User: What surface of the target does the binder cover?

Model: A largely helical patch, with a short loop, on a MarR family winged helix-turn-helix transcriptional regulator from Methylobacterium. Every structure and outcome here is a computational prediction, and none comes from an assay.

User: The target sequence is: MKRMTASEPCHCNLIRKAARRVSAIYDQELAGSGLRITQYALLAEIELAGPISITHLAAIMVMERNGLGHTLRLLERDGLLVTVTGNDRRSRTVSLTELGQRRLADLHSRWQRAQRRVEATGLMNAIRQPLASFVARNITVS

The starting binder, a nanobody, is: DVQLQESGGGLVQAGGSLRLSCAASGSTSSIRIMGWWRQAPGKEREFVARINDRGGTTLADSVKGRFTISIDSAENTLALQMNRLKPEDTAVYYCFAYVVIFYWGQGTQVTVSS

Predicted complex (target, then binder):
């Protein structure tokens, strides 16, 4: 015999499971490209926002600075972005290279297929605006 | 949420100028990028110009040197100055704002006659 407690399911775990399912759809469409959706999304954000400081980018991405820095180094090694350091280390900015821009353009149709697959589930109809509002309210921009 | 209202479209002869405006309302302090896309009849949407919250601008190659994008941060009003217009610039122009997702206006028609 089993008796479930009256506690609610963990909201964090539910969101993380959903994020993993969604990420898998994108990574399936990107398979063989050398980029995962997390890297593709970071490059796309830099294209829109760049040149941008690493501190500002971390806030936008809701990422820890050190973890972002590691990912940026890997993408820079692959020639997809450059980091420019001014007279002050906190003024480091990132921007895409021409190769980075081309890679995003070449993969855009794959990303679009993943977008359509997620849209077809109906999930985003109910949650897109509440999620966007929640994320936007917690972004601190300097 | 962000709401966008375009204005300033119309009919103009080739070589002429138009200035489009886009007023933003709602949660405007979270806007990181504003800009313009356009769609001509029977064609896919095409990027025109964007400006970020630090004043950096990007323009499509097809409009560089002819179009200028600017923003009045005090009034949250985006402008697109379009000079030396060509018939190929005929399209519906859509304002957008990027926060975490894209928000779009309803569009304003620009028609450039020869």
């Amino acid at each position: 015999m089993k008796r479930m407690t009256a506690s609610e399911p963990c909201h964090c775990n539910l969101i993380r499971k959903a994020a993993r399912r969604v990420s898998a759809i994108y990574d399936q469409e990107l398979a063989g490209s050398g980029l995962r959706i997390t890297q593709y999304a970071l490059l796309a954000e830099i294209e829109l926002a760049g040149p941008i400081s690493i501190t500002h980018l971390a806030a936008i991405m809701v990422m820890e600075r050190n973890g972002l820095g590691h990912t940026l180094r890997l993408l820079e090694r692959d020639g997809l972005l450059v980091t420019v350091t001014g007279n002050d280390r906190r003024s480091r900015t990132v921007s895409l290279t021409e190769l980075g821009q081309r890679r995003l353009a070449d993969l855009h149709s794959r990303w679009q297929r993943a977008q359509r697959r997620v849209e077809a589930t109906g999930l985003m109809n109910a949650i897109r605006q509440p999620l966007a509002s929640f994320v936007a309210r917690n972004i601190t921009v300097s | 949420d962000v709401q966008l209202q375009e204005s300033g479209g119309g009919l103009v002869q080739a070589g002429g100028s138009l200035r489009l405006s886009c007023a933003a309302s709602g949660s405007t302090s979270s806007i990181r990028i504003m800009g313009w896309w356009r769609q001509a009849p029977g064609k896919e949407r095409e990027f025109v110009a964007r400006i970020n919250d630090r004043g950096g601008t990007t323009l499509a190659d097809s409009v560089k040197g002819r179009f200028t994008i600017s923003i009045d941060s005090a009034e949250n009003t985006l402008a697109l100055q379009m000079n030396r217009l060509k018939p190929e610039d005929t399209a519906v122009y859509y304002c957008f704002a990027y926060v975490v997702i894209f928000y779009w206006g309803q569009g304003t028609q620009v028609t450039v006659s020869s």

Where do they meet?

Model: The binder's CDR loops cover the target from Glu45 to Ile60, including the Gly50 to Ile52 loop, and a helix from Arg128 to Ala136. Numbering is sequential along each chain, not by an antibody scheme. Each round mutates the running best and is compared with it.

User: Binder Arg32 in CDR1 forms a salt bridge with target Glu45 and rests on Ile60. In CDR3, Ile101 lies against target Arg128 and Ala132, and Phe102 against Leu48. Could R32N, I101P and F102L cost the binder some grip?

Model: Yes, the predicted grip loosens greatly, and no reliable pose emerges. Asparagine cannot form the salt bridge and proline may distort CDR3, but the effects cannot be separated.

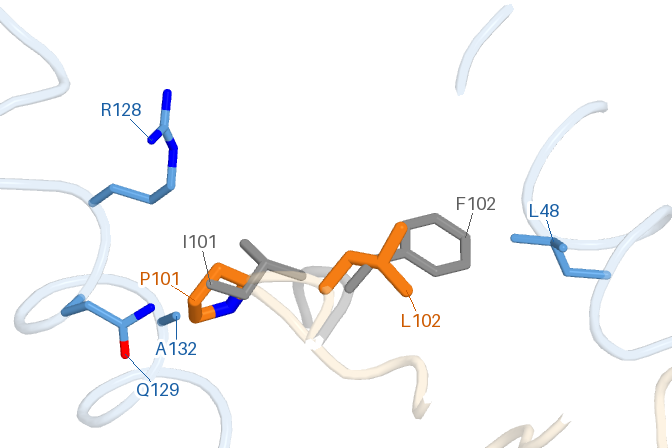
I101P and F102L overlaid on the earlier pose near Leu48, Arg128 and Ala132, with old side chains gray, new ones orange and target residues blue. The close-ups each come from a single predicted structure, whose polar contacts are dashed; the description keeps to bonds found in a majority of the models.

User: Binder Ile33 in CDR1 and Phe102 both lean on target Leu48. Are I33V and F102Y bad news for binding?

Model: Neither good nor bad: predicted binding is about the same. Val33 still meets Leu48, while Tyr102 only grazes it, so these conservative changes seem tolerated. The starting design remains the running best.

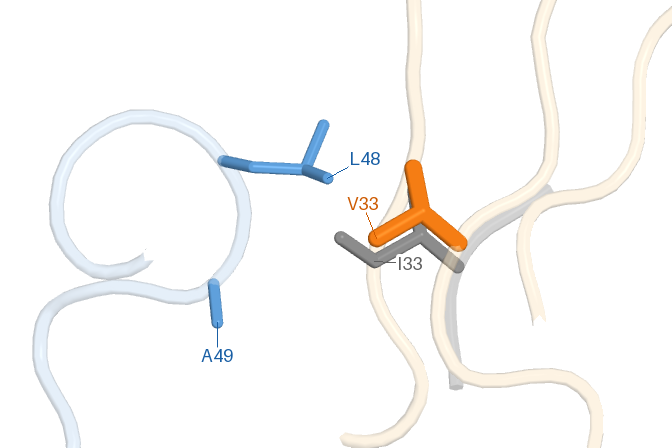
I33V beside target Leu48 and Ala49.

User: Binder Arg32 pairs with target Glu45, and Asn52 in CDR2 brushes Ala49 and Gly50. Which way does binding move with R32Y and N52F?

Model: Sharply downward in the prediction, with no dependable placement. Tyrosine lacks the charge, and phenylalanine may crowd the target's loop.

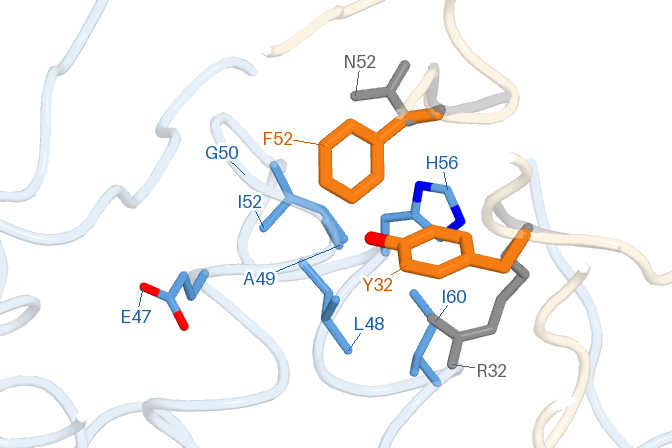
R32Y and N52F overlaid on the earlier pose near target Ala49, Gly50 and Ile60.

User: Binder Thr28 in CDR1 and Thr57 in CDR2 make no steady contact, while Phe102 sits on target Leu48. Do T28V, T57I and F102Y make a weaker binder?

Model: No, predicted binding is essentially unchanged. Val28 and Ile57 also stay clear of the target, and Tyr102 skims Leu48. The mutations are not kept.

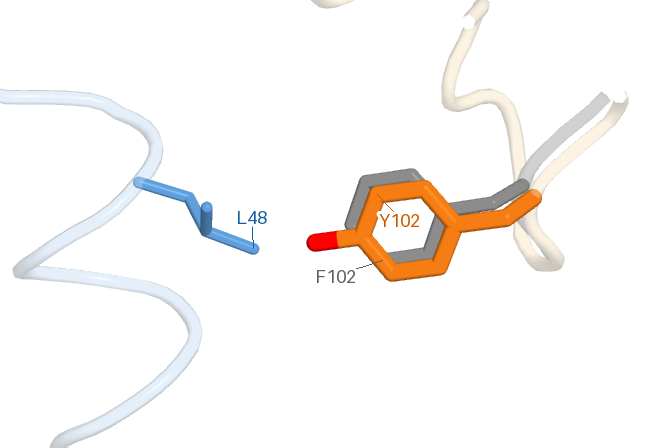
F102Y beside target Leu48.

User: Binder Gly56 and Thr58 in CDR2 have no lasting contact, and Phe102 meets target Leu48. Could G56Y, T58V and F102Y loosen the grip?

Model: No, the predicted grip tightens, and this becomes the running best. Tyr56 settles on target Pro51, Val58 makes no steady contact, and Tyr102 grazes Leu48. Binder Asn52 gains a hydrogen bond to Ala49's backbone, although Tyr98 stops packing against Glu45. Aromatic rings stack well on proline, making Tyr56 a plausible but unisolated cause.

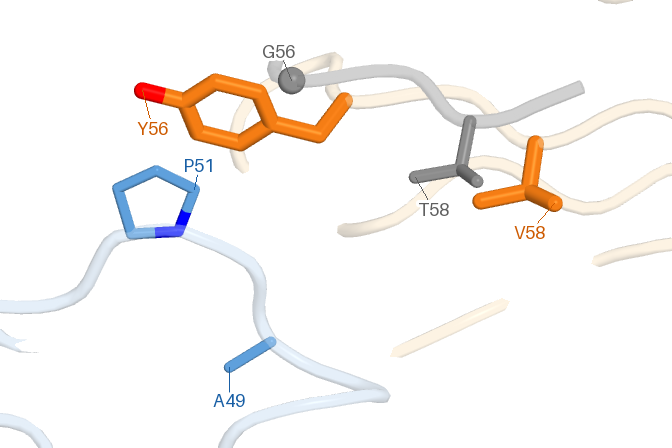
G56Y and T58V near target Ala49 and Pro51.

User: Binder Tyr98 in CDR3 hydrogen-bonds to target Glu45 and rests on Leu48, which Tyr102 brushes. Are Y98R and Y102F bad news?

Model: Yes, predicted binding is worse. Arg98 forms a salt bridge with Glu45 but gives up Leu48, which Phe102 only skims. An extra charge pair apparently does not replace a ring offering both a hydroxyl and nonpolar packing.

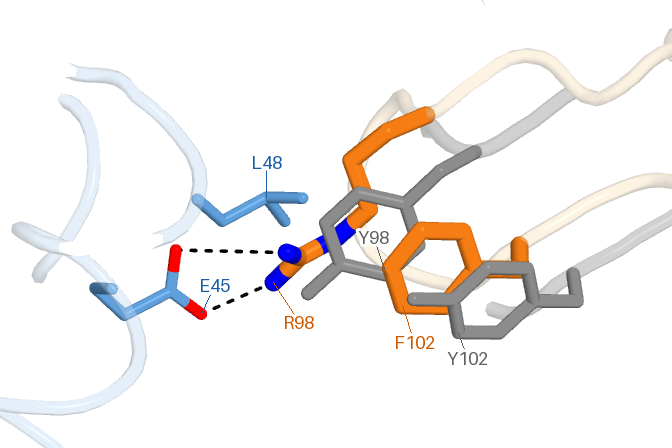
Y98R and Y102F near target Glu45 and Leu48.

User: Binder Ser30 in CDR1 grazes target Ala136, and Ile101 lies on Arg128 and Ala132. Which direction does binding take with S30I and I101M?

Model: Steeply downward, with no trustworthy pose predicted. Flexible methionine may fit the helix less well than branched isoleucine, though either mutation could be responsible.

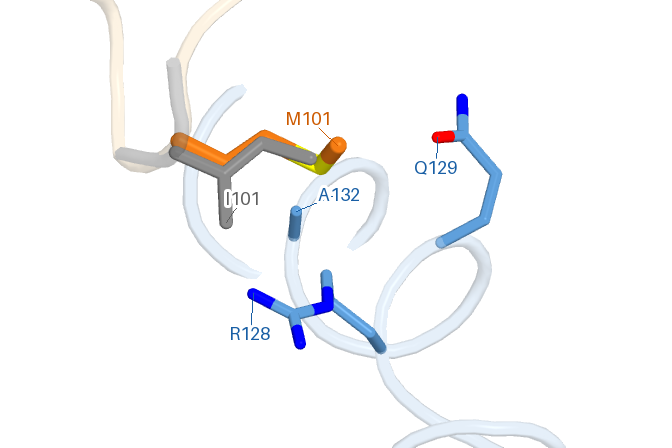
I101M near target Arg128, Gln129 and Ala132.

User: In the binder's CDR2, Asn52 hydrogen-bonds to target Ala49's backbone, and Arg54 to those of Ala49 and Pro51 while touching Ile52. Tyr98 holds Glu45 and Leu48. Do N52V, R54W and Y98S weaken the binder?

Model: Yes, it is predicted to be far weaker, without a credible pose. Valine's side chain cannot hydrogen-bond, tryptophan poorly mimics arginine, and serine is short, so several polar anchors probably vanish together.

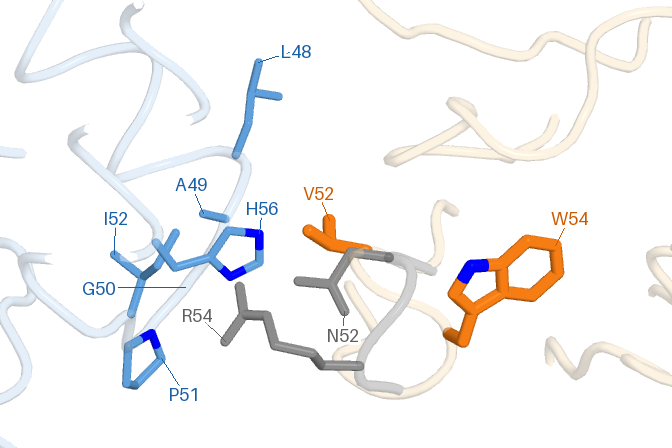
R54W and N52V overlaid on the earlier pose near target Ala49, Pro51 and Ile52.

User: Binder Ile33 rests on target Leu48, Tyr102 brushes it, and Tyr56 covers Pro51. Could I33A, Y56R and Y102Q cost some grip?

Model: Yes, the predicted grip loosens drastically, and the pose is uncertain. Each mutation removes nonpolar or aromatic surface, which may leave Leu48 and Pro51 poorly covered.

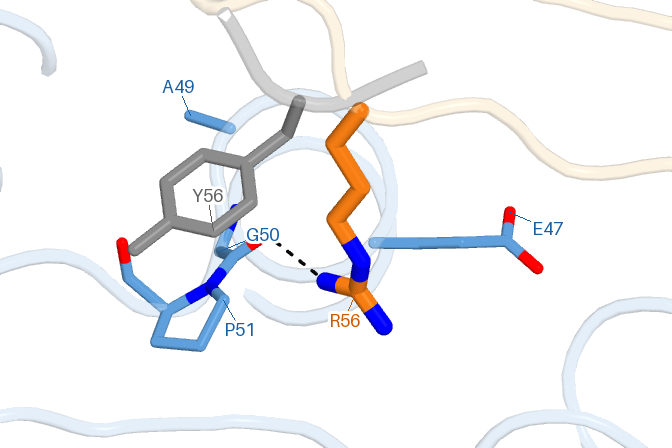
Y56R near target Ala49, Gly50 and Pro51.

User: Binder Ser30 skims target Ala136, Ile33 meets Leu48, and Thr57 has no steady partner. Are S30V, I33V and T57I bad news?

Model: No, they are good news for predicted binding, giving a new running best. Val30 grazes Ala136, Val33 only brushes Leu48, and Ile57 stays off the target. These contacts do not explain the gain.

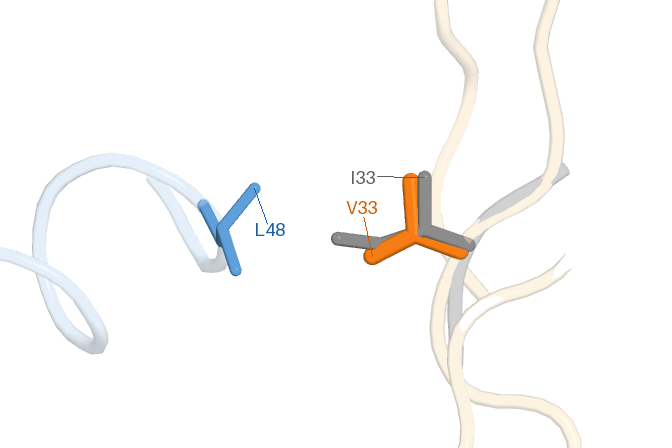
I33V beside target Leu48.

User: Binder Arg32 engages target Glu45 and Ile60, Arg54 holds the backbone of Ala49 and Pro51, and Tyr102 skims Leu48. Which way does binding go with R32G, R54M and Y102M?

Model: Far downward, by prediction, and the pose shifts. Gly32 merely grazes target His56, Met54 lies on Ile52 and Ser53, and Met102 on Leu48. Binder Arg50 finds new backbone partners, but Tyr103 loses target Gln129. The new packing seemingly cannot replace the arginines' polar bonds.

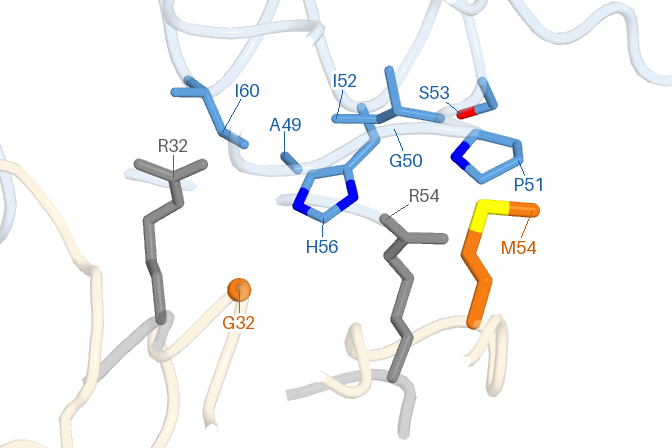
R54M and R32G near target Pro51, Ile52, His56 and Ile60.

User: In the binder's CDR3, Val100 sits on target Ala132 and Val135, Tyr102 brushes Leu48, and Tyr103 packs against and hydrogen-bonds to Gln129. Do V100Y, Y102S and Y103A weaken binding?

Model: Yes, predicted binding is much weaker, and no convincing pose is found. Tyrosine may be too bulky against the helix, while alanine cannot keep the bond to Gln129.

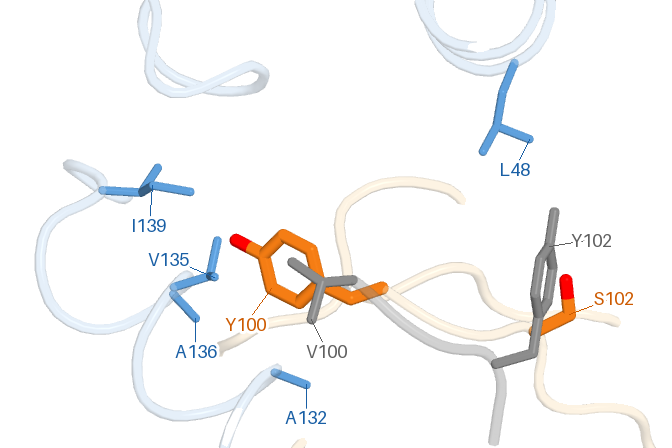
V100Y and Y102S near target Leu48, Ala132 and Val135.

User: Binder Arg32 and Tyr98 both bond to target Glu45, and Tyr102 grazes Leu48. Could R32Y, Y98F and Y102K loosen the grip?

Model: Yes, the predicted grip loosens greatly, and the binder shifts. Tyr32 lies on target His56 and Ile60, Phe98 still packs against Glu45 and Leu48, and Lys102 skims Leu48. Neither replacement near Glu45 bonds to it, suggesting that its carboxylate needs polar partners.

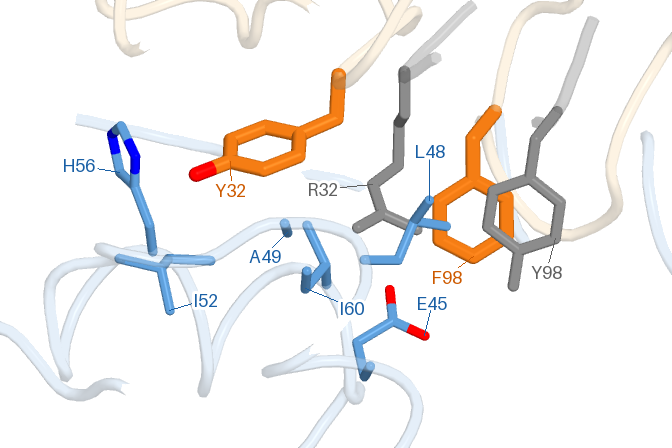
R32Y and Y98F near target Glu45, Leu48, His56 and Ile60.

User: Binder Arg54 bonds to the backbone of target Ala49 and Pro51, Tyr56 covers Gly50 and Pro51, and Tyr98 holds Glu45 and Leu48. Are R54H, Y56F and Y98N bad news?

Model: Yes, very bad for predicted binding, with no reliable pose. Phenylalanine keeps a ring, so suspicion falls more on histidine and asparagine, which may be too short for the original bonds.

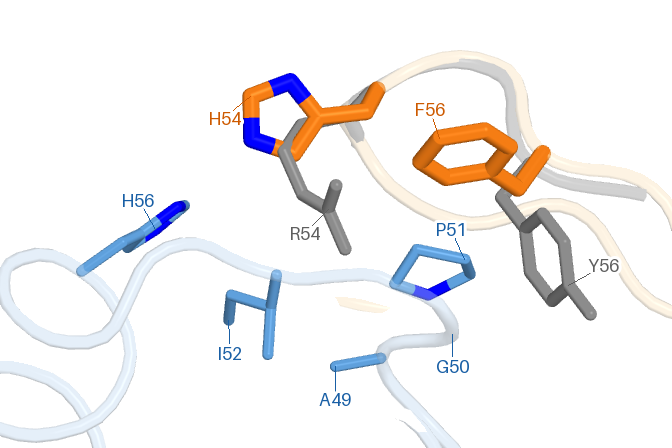
R54H and Y56F overlaid on the earlier pose near target Ala49, Gly50 and Pro51.

User: Binder Arg54 and Tyr56 hold the target's loop around Pro51, and Val100 meets Ala132 and Val135. Which direction does binding take with R54M, Y56K and V100F?

Model: Sharply downward in the prediction, and the placement is doubtful. Methionine lacks arginine's hydrogen-bond donors, lysine has no ring, and phenylalanine may crowd the helix. Any of these could contribute.

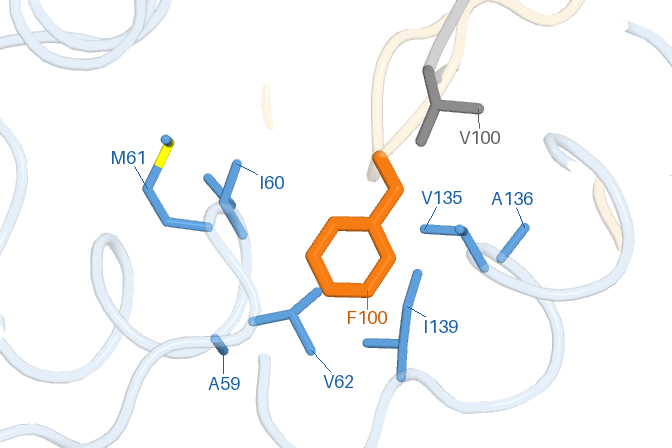
V100F near target Ile60, Val135 and Ala136.

User: Binder Tyr102 brushes target Leu48, and Tyr103 hydrogen-bonds to Gln129. Do Y102W and Y103F make a weaker binder?

Model: Yes, it is predicted to be weaker. Trp102 packs against Leu48 and binder Val100 reaches Ala136, but Phe103 only skims Gln129, and binder Asp1 loses its packing there. Losing the hydroxyl probably outweighs the added nonpolar contact.

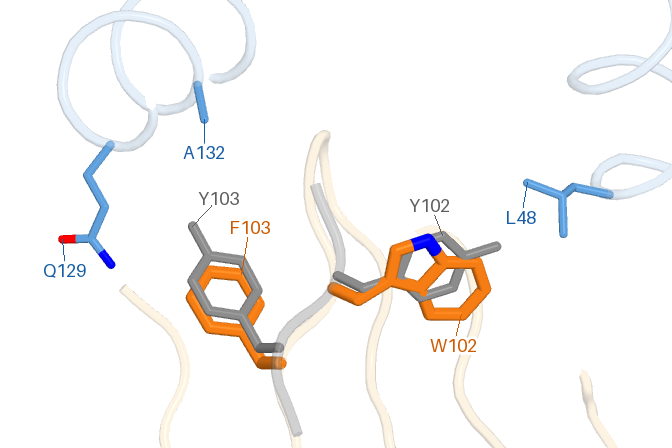
Y103F and Y102W near target Leu48, Gln129 and Ala132.

User: Binder Val30 in CDR1 and Val99 in CDR3 each graze target Ala136. Could V30I and V99T cost some grip?

Model: No, the predicted grip tightens, making this the running best. Ile30 still only brushes Ala136 and Thr99 has no steady contact, so the reason is unclear. Since Ile30 is tolerated here, I101M looks the likelier cause of the earlier loss with S30I.

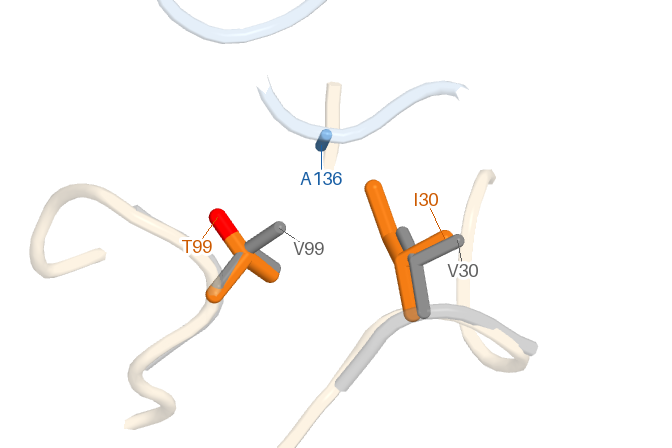
V30I and V99T near target Ala136.

User: Binder Arg32 pairs with target Glu45 and rests on Ile60, while Tyr56 covers Pro51. Are R32T and Y56H bad news?

Model: Yes, predicted binding is far worse. His56 of the binder stays on Pro51, but Thr32 has no steady contact, and Asn52 loses a hydrogen bond to target Leu48's backbone. The missing salt bridge is the likeliest cause.

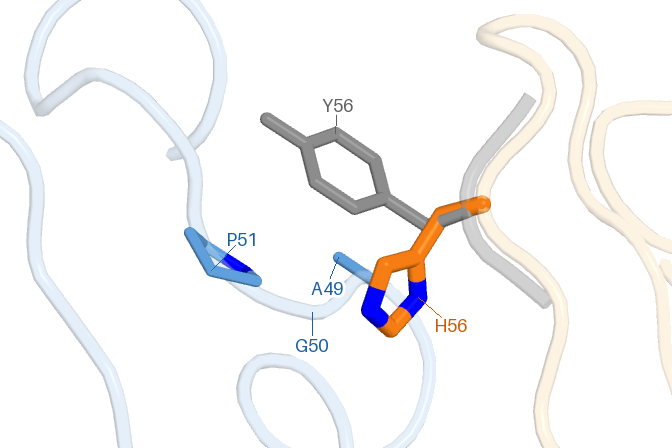
Y56H near target Ala49, Gly50 and Pro51.

User: Which design is best overall?

Model: The one carrying S30I, I33V, G56Y, T57I, T58V, V99T and F102Y. It is predicted to bind far better than the start, with a confidently modelled interface.

Its sequence is: DVQLQESGGGLVQAGGSLRLSCAASGSTSIIRVMGWWRQAPGKEREFVARINDRGYIVLADSVKGRFTISIDSAENTLALQMNRLKPEDTAVYYCFAYTVIYYWGQGTQVTVSS

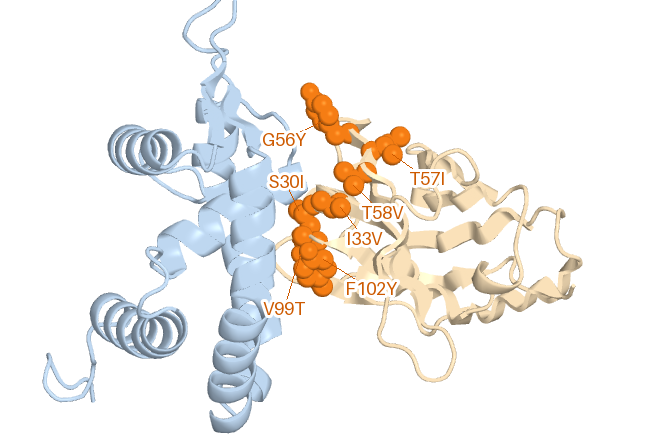
The final complex, with the target pale blue, the binder pale orange and side chains that differ from the start as orange spheres.

User: What does this target want from a binder?

Model: The predictions favor polar anchors with close packing around them. Target Glu45 takes a positive charge from binder Arg32 and a hydroxyl from Tyr98, whose ring also covers Leu48. The target's backbone from Glu47 to Pro51 takes hydrogen bonds from binder Arg50, Asn52 and Arg54, and Pro51 suits a ring such as Tyr56. Along the other helix, compact, branched binder Val100 and Ile101 lie over target Arg128, Ala132 and Val135, while binder Tyr103 and framework Asp1 hydrogen-bond to Gln129.

Conservative changes at binder positions 30, 33 and 102 appear tolerated. The predictions disfavor replacing Arg32, Arg54 or Tyr98, putting large rings at 100, swapping Ile101 for proline or methionine, or removing Tyr103's hydroxyl. Because mutations came in groups, each preference is an inference, but trading polar anchors for extra nonpolar contact consistently goes with weaker predicted binding.